The target is a RiboL-PSP-HEPN domain-containing protein from Gammaproteobacteria.

Target sequence: MNQAQVIAKVIELLGGVEQLRINSDRSLQEINSKWHQHTEIIGRVLRAHLFVEHYMAGYLVSSSSSTSRKKADKLTFAQKVDLVEKANEPQLEEFLAGIRCLNRIRNDIAHNLAIELTLDSIKDIAETKLFVALRRELAKPNEPCSQPISVIESFSKHVGVVFDSISDPNSLSKIFAKALAEQQT

Starting binder sequence: MSKKEKKKKKKLKELNYKFLMLSSKLFMVKTESEESGKSSKETKEKIEEIKSEMDRVKSIFIEVLSSD

Predicted complex (target, then binder):
Amino acid sequence: MNQAQVIAKVIELLGGVEQLRINSDRSLQEINSKWHQHTEIIGRVLRAHLFVEHYMAGYLVSSSSSTSRKKADKLTFAQKVDLVEKANEPQLEEFLAGIRCLNRIRNDIAHNLAIELTLDSIKDIAETKLFVALRRELAKPNEPCSQPISVIESFSKHVGVVFDSISDPNSLSKIFAKALAEQQT
Amino acid sequence: MSKKEKKKKKKLKELNYKFLMLSSKLFMVKTESEESGKSSKETKEKIEEIKSEMDRVKSIFIEVLSSD
């Protein structure tokens, strides 16, 4: 069988020249879509994770005399979350489960390109009570965006604002905390 | 704690949460505008409206805090 006969047989088995072109185009489009989708999702999750870690570290440095910037830089994300939990900050308590979920998602993406994000897989983020209220307010008059990556990004932005607010000595959060402490003494 | 002190504490807590939500809304509007590369007149007006409401909430918070 010569080269032309082999090519003709291959085309026949694939359903003809036009079907070969259609199959090849569809396959390449699917591969390209996966490449761009996963790259975008990976980058957006990593950005969200880094953003939260940055403000979490800032909170730890500002709120603890035993946590220097150099010490904070050496801690893992999970170790930082453990220290935040020990601080017993009431304004952060509701967000801890979501922050740990974000860390699990980031770690999962690092080990498995095929990870699919679903609202169920991020429920600790998506169902954070105060965050649900914010998402609905931002979406009015429409419904909140249900795309998991968008929910993750919005959560990370909100958590960053919360950490920044409780770290700033001139914020309402600090003034409120100080007023509560003075009333209880 | 008296009923008056509990009501004041609850009001301050609500105002603080409202301020945090407005802060997050402002941040999200700003970053969405920056990432799209668009800075429309409507977006700038929305930002100023949010900032104005934040100032109002902050003023009420300070007034409530000072009222005992």

All structures here are computer models, so every effect on binding is a prediction rather than a measurement.

## Positions 27 and 28

What happens when the binder takes Phe27Glu and Met28Leu together? The variant ranks far lower, and the starting design remains the parent sequence.

In the binder's first helix, Phe27 rests against target Phe51, Lys157 and Val161, while Met28 reaches target Leu134, Leu138, Ser154, Lys157 and His158. The variant yields no reliable bound structure. Putting a charge on this largely nonpolar patch is a plausible cause, though the two effects cannot be separated.

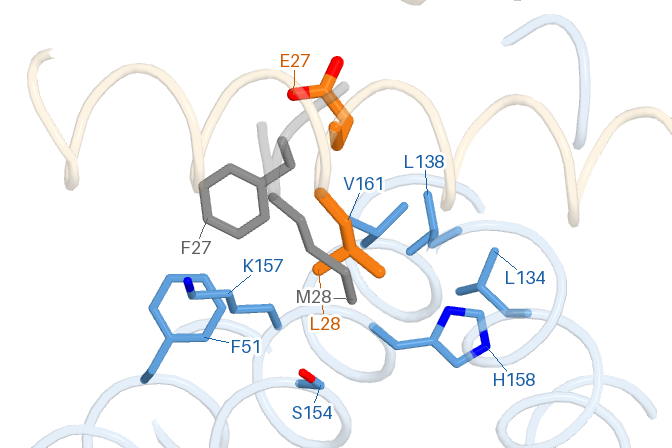
Phe27Glu and Met28Leu near target Phe51, Leu134, Leu138, Lys157 and Val161, with old side chains gray, new ones orange and target residues blue. These views use one predicted model apiece and draw its polar contacts as dashes; a bond that most other predictions lack is treated as absent in the text.

## Position 20

How does the binder respond to Leu20Phe? This substitution is expected to reduce affinity sharply and is discarded.

Leu20, in the first helix, only grazes the target. Phenylalanine presses against target His158, Val161, Val162 and Ser165, but binder Asn16 loses its hydrogen bond to target Gln91. The larger ring may crowd the site enough to disturb that polar contact.

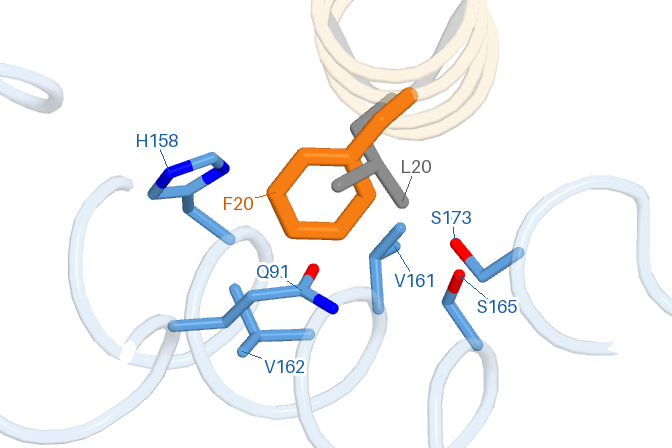
Leu20Phe beside target Gln91, His158, Val161, Val162 and Ser165.

## Positions 25 and 39

What do Lys25Met and Ser39Met do as a pair? They are expected to enhance affinity, and both enter the parent sequence.

Lys25, in the first helix, forms a salt bridge with target Glu137 and touches target Leu138. Methionine gives up the charge pairing but lies against both residues and target Leu134, while binder Val29 also meets that same Leu138. A flexible nonpolar chain may suit these leucines better. Binder loop position 39 has no stable contact either way, although its contribution cannot be excluded.

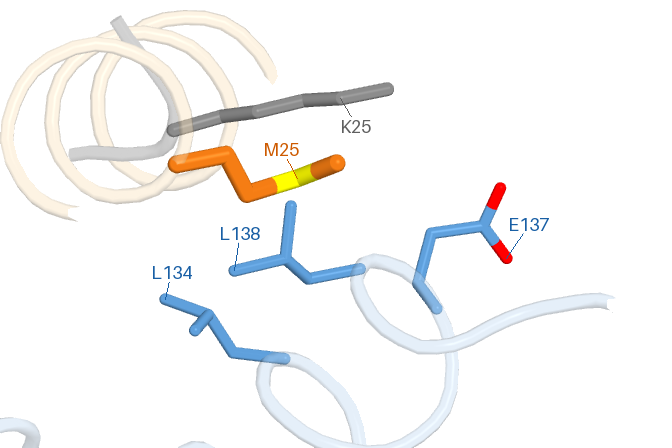
Lys25Met beside target Leu134, Glu137 and Leu138.

## Position 19

Does Phe19Met make a difference? Predicted affinity is essentially unchanged, so Phe19 stays.

Both side chains reach from the first helix to target Leu172. This contact seems to need a nonpolar partner more than an aromatic ring.

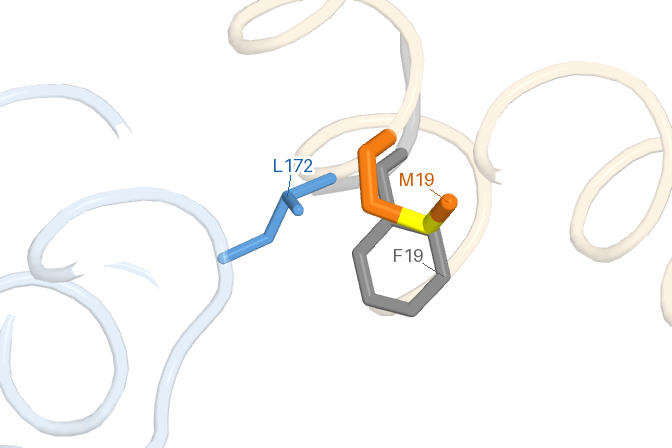
Phe19Met beside target Leu172.

## Positions 8 and 46

Where does the binder rank with Lys8Leu and Lys46Trp? It falls far below the parent sequence, which keeps both lysines.

Lys8, in the first helix, just brushes target Gln183, and Lys46, in the second, leans on target Leu138. The variant has no dependable binding arrangement to inspect. Tryptophan may be too bulky here, but either substitution could be responsible.

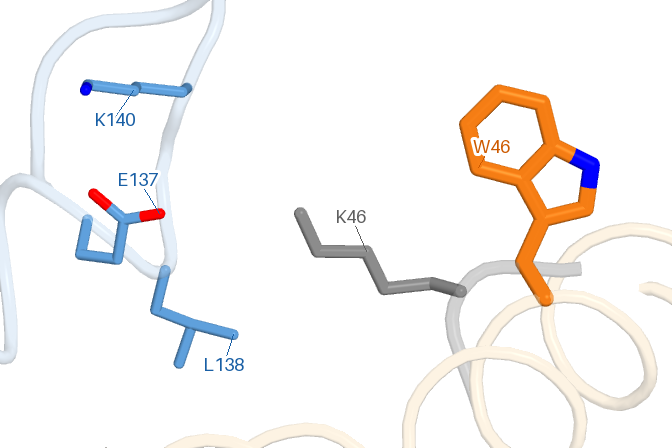
Lys46Trp near target Glu137, Leu138 and Lys140, with the variant overlaid on the parent sequence's pose.

## Position 61

What follows from Phe61Leu in the second helix? The variant ranks about level with the parent sequence and is not adopted.

Phe61 touches target Leu172 and Phe176, whereas leucine retains only the latter. A smaller hydrophobic side chain apparently suffices.

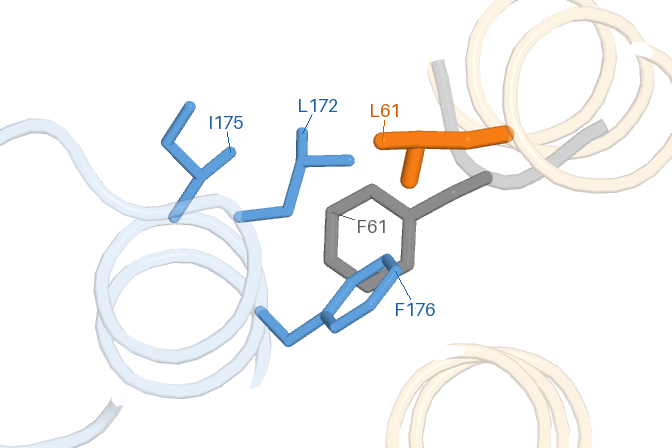
Phe61Leu near target Leu172, Ile175 and Phe176.

## Positions 35 and 46

How do Glu35Pro and Lys46Glu affect the binder? Together they are expected to reduce affinity, and neither is kept.

Glu35, at the end of the first helix, loses its salt bridge to target Arg47. Binder positions 46 and 29 also let go of target Leu138. Proline can disrupt a helix and glutamate reverses the charge at position 46, so several explanations remain open.

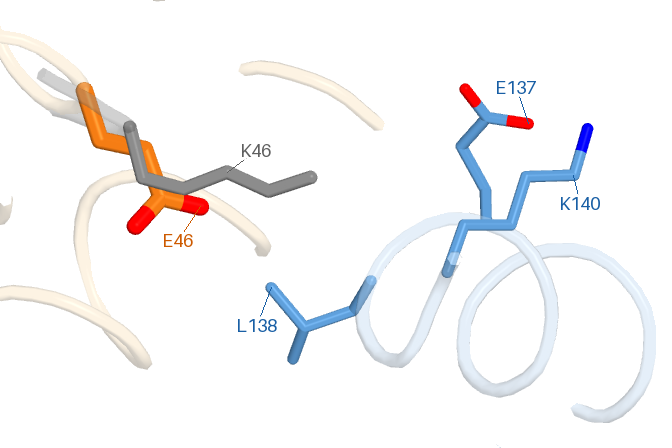
Lys46Glu near target Glu137, Leu138 and Lys140.

## Position 13

What is the effect of Lys13His? The variant ranks lower, leaving Lys13 in place.

From the first helix, lysine lies against target Phe176. Histidine loses this contact and only skims target Leu180. Lysine's long hydrocarbon stem probably offers packing that the shorter, polar histidine cannot match.

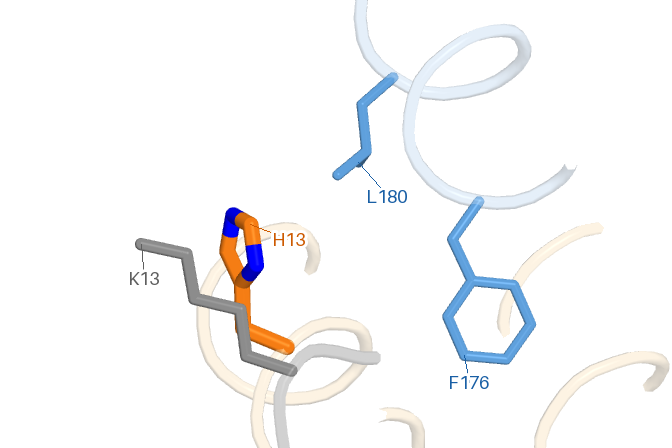
Lys13His near target Phe176 and Leu180.

## Position 9

How does Lys9Leu compare with the parent sequence? It ranks higher and is carried forward.

Both residues sit early in the first helix and touch target Leu180. Leucine plausibly makes a better partner for that nonpolar side chain because it brings no charge to shield from water. The gain comes even though binder Val29 slips away from target Leu138.

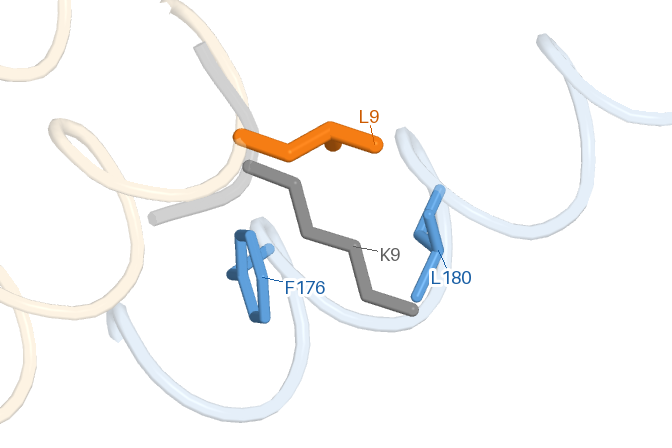
Lys9Leu near target Phe176 and Leu180.

## Positions 23 and 35

What comes of combining Ser23Phe with Glu35Gln? Affinity is expected to drop, so the parent sequence stands.

Ser23, midway along the first helix, hardly reaches target Val161, and phenylalanine makes fuller contact. Meanwhile, neutral Gln35 turns the salt bridge with target Arg47 into a faint touch. The cost could come from the added bulk, the lost charge or both.

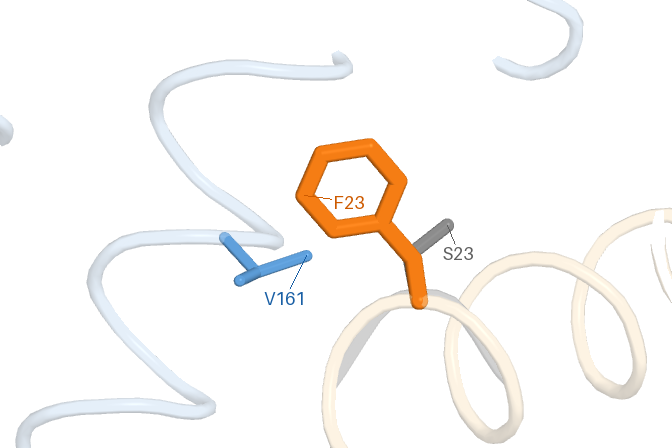
Ser23Phe beside target Val161.

## Another pair at 23 and 35

And what about Ser23Tyr with Glu35Leu? This variant ranks much lower than the parent sequence and is set aside.

Tyr23 also meets target Val161, while Leu35 has no lasting contact with the target. Binder Ser24 gains a contact with target Leu134, to no net benefit. Both aromatic substitutions at position 23 come with a loss of the salt bridge, so the ring cannot be blamed on its own.

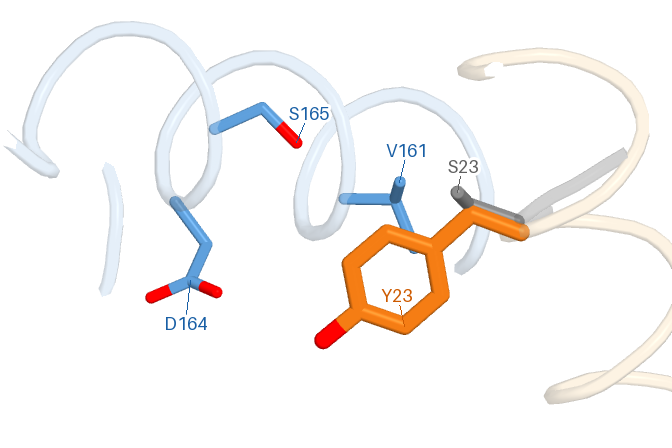
Ser23Tyr near target Val161, Asp164 and Ser165.

## Positions 17 and 65

What happens with Tyr17Glu and Leu65Tyr? The pair is expected to enhance affinity and joins the parent sequence.

Glu17, in the first helix, preserves tyrosine's contact with target Leu130. In the second helix, Tyr65 settles against target Ile175, which leucine scarcely reaches. Binder Leu20 and Ile21's predecessor Met21 now also touch target Leu130, and binder Asn16 meets target Phe176. These gains suggest closer seating, without showing which substitution produces it.

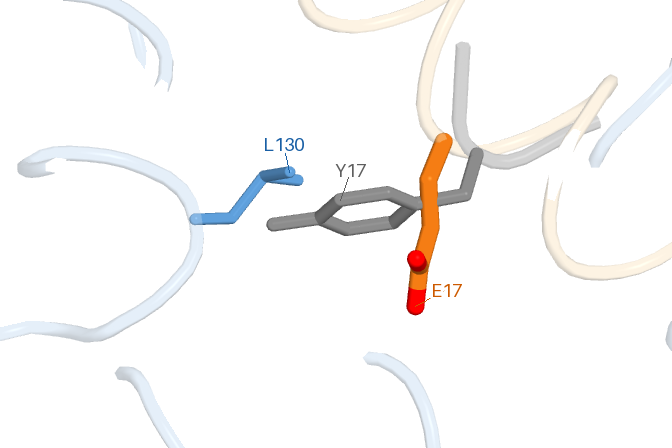
Tyr17Glu beside target Leu130.

## Position 9 again

How does the binder fare with Leu9Phe? A large reduction in affinity is expected, and Leu9 is retained.

Leucine now contacts target Ala179, Leu180 and Gln183. Phenylalanine keeps these and adds target Phe176, but binder Leu20 and Met21 lose target Leu130. The ring may shift the helix, suggesting that size matters here as well as hydrophobicity.

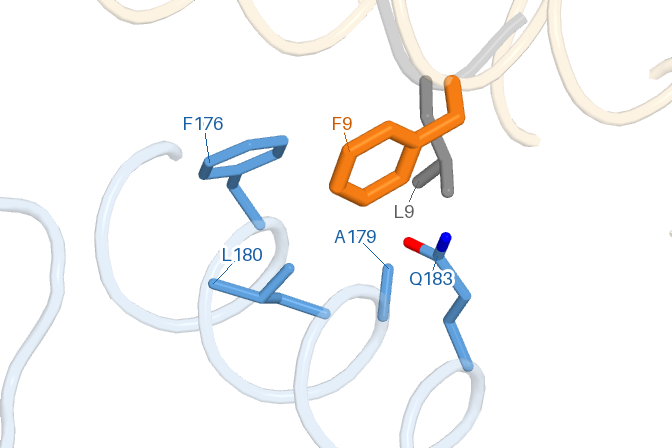
Leu9Phe among target Phe176, Ala179, Leu180 and Gln183.

## Positions 27 and 29

What do Phe27Tyr and Val29Gln bring? The variant ranks lower, and both are dropped.

Tyr27 keeps phenylalanine's partners, target Phe51, Lys157 and Val161, while Gln29 loses valine's light touch on target Leu138. Among other shifts, binder Thr31 loses its hydrogen bond to target Lys157. Tyrosine's hydroxyl may be unwelcome on this nonpolar patch, but its effect is not isolated.

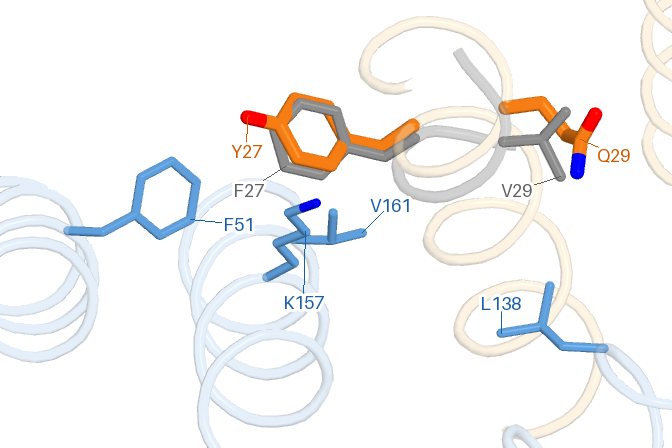
Phe27Tyr and Val29Gln near target Phe51, Leu138, Lys157 and Val161.

## Position 16

What does Asn16Val do in the first helix? It is expected to reduce affinity greatly, so Asn16 stays.

Asparagine hydrogen bonds to target Gln91 and to both the side chain and backbone of target Ser173. Valine rests against target Leu172, Ser173 and Phe176 but cannot form those bonds. Binder Glu17 and Leu20 also lose target Leu130. The amide probably holds the helix in position while satisfying polar groups on the target.

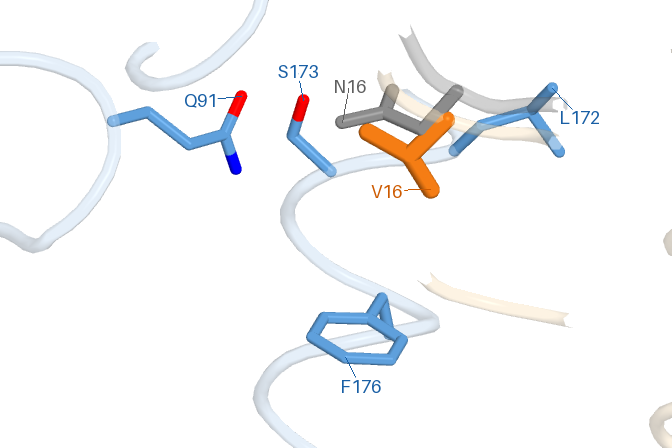
Asn16Val among target Gln91, Leu172, Ser173 and Phe176.

## Positions 35 and 58

Do Glu35Asp and Lys58Arg move the ranking? It stays about the same, and the parent sequence is unchanged.

The shorter Asp35 makes no salt bridge to target Arg47, and Arg58, in the second helix, has less contact than lysine with target Leu172. Unless the substitutions offset each other, that salt bridge is dispensable and cannot alone explain the earlier losses involving position 35.

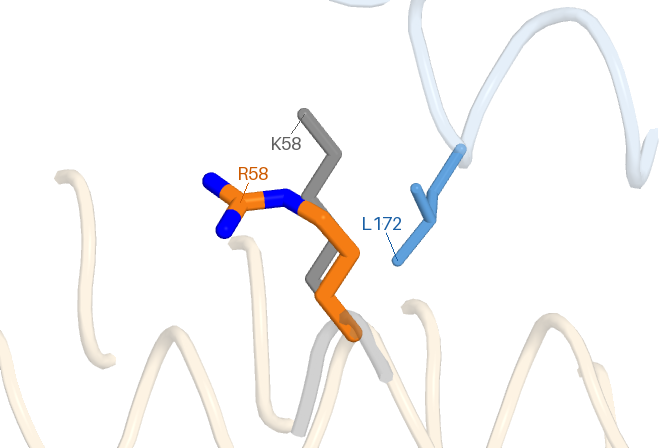
Lys58Arg near target Leu172.

## Positions 21 and 28

What results from Met21Ile and Met28Ile? The variant ranks higher and becomes the parent sequence.

Ile21 keeps target Leu130, Ala133 and Leu134 and adds target Glu137. Ile28 keeps target Leu138, Ser154 and Lys157 but releases target Leu134 and His158. Isoleucine is less flexible than methionine and may lose less freedom on binding, though the contacts do not reveal which substitution helps.

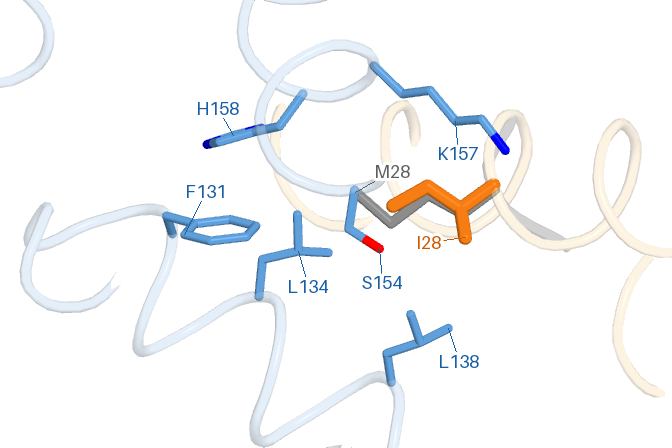
Met28Ile near target Leu134, Leu138, Ser154, Lys157 and His158.

## The resulting design

This is the best design overall, ranking far above the start with a confidently predicted interface. It carries Lys9Leu, Tyr17Glu, Met21Ile, Lys25Met, Met28Ile, Ser39Met and Leu65Tyr.

Final binder sequence: MSKKEKKKLKKLKELNEKFLILSSMLFIVKTESEESGKMSKETKEKIEEIKSEMDRVKSIFIEVYSSD

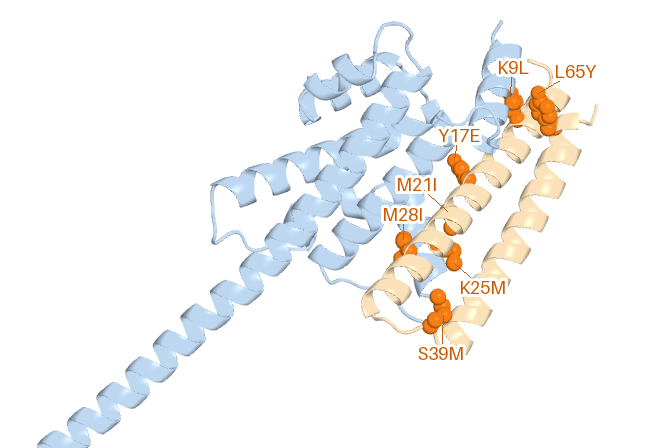
The final complex, with the target pale blue, the binder pale orange and side chains that differ from the start as orange spheres.

## What this target wants

The predictions favor a long binder helix with nonpolar side chains of moderate size: Leu9 against target Leu180, and Leu20, Ile21, Met25 and Ile28 along the surface formed by target Leu130, Leu134 and Leu138. Phe27 covers target Phe51 and Val161, and the long stem of Lys13 lies on target Phe176. Binder Phe19, Phe61 and Tyr65 cover target Leu172 and Ile175, with methionine tolerated at 19 and leucine at 61.

Among polar contacts, the models most clearly favor binder Asn16 bonding to target Gln91 and Ser173. Binder Ser24 and Thr31 add hydrogen bonds to target His158 and Lys157, while the salt bridge from binder Glu35 appears less essential.

The predictions argue against phenylalanine at binder positions 9 and 20, histidine at 13 and valine at 16. Evidence from paired substitutions also suggests caution with aromatic rings at 23, added polarity at 27 and replacements for Lys46. Extra contact is a poor guide when it displaces interactions elsewhere on the helix.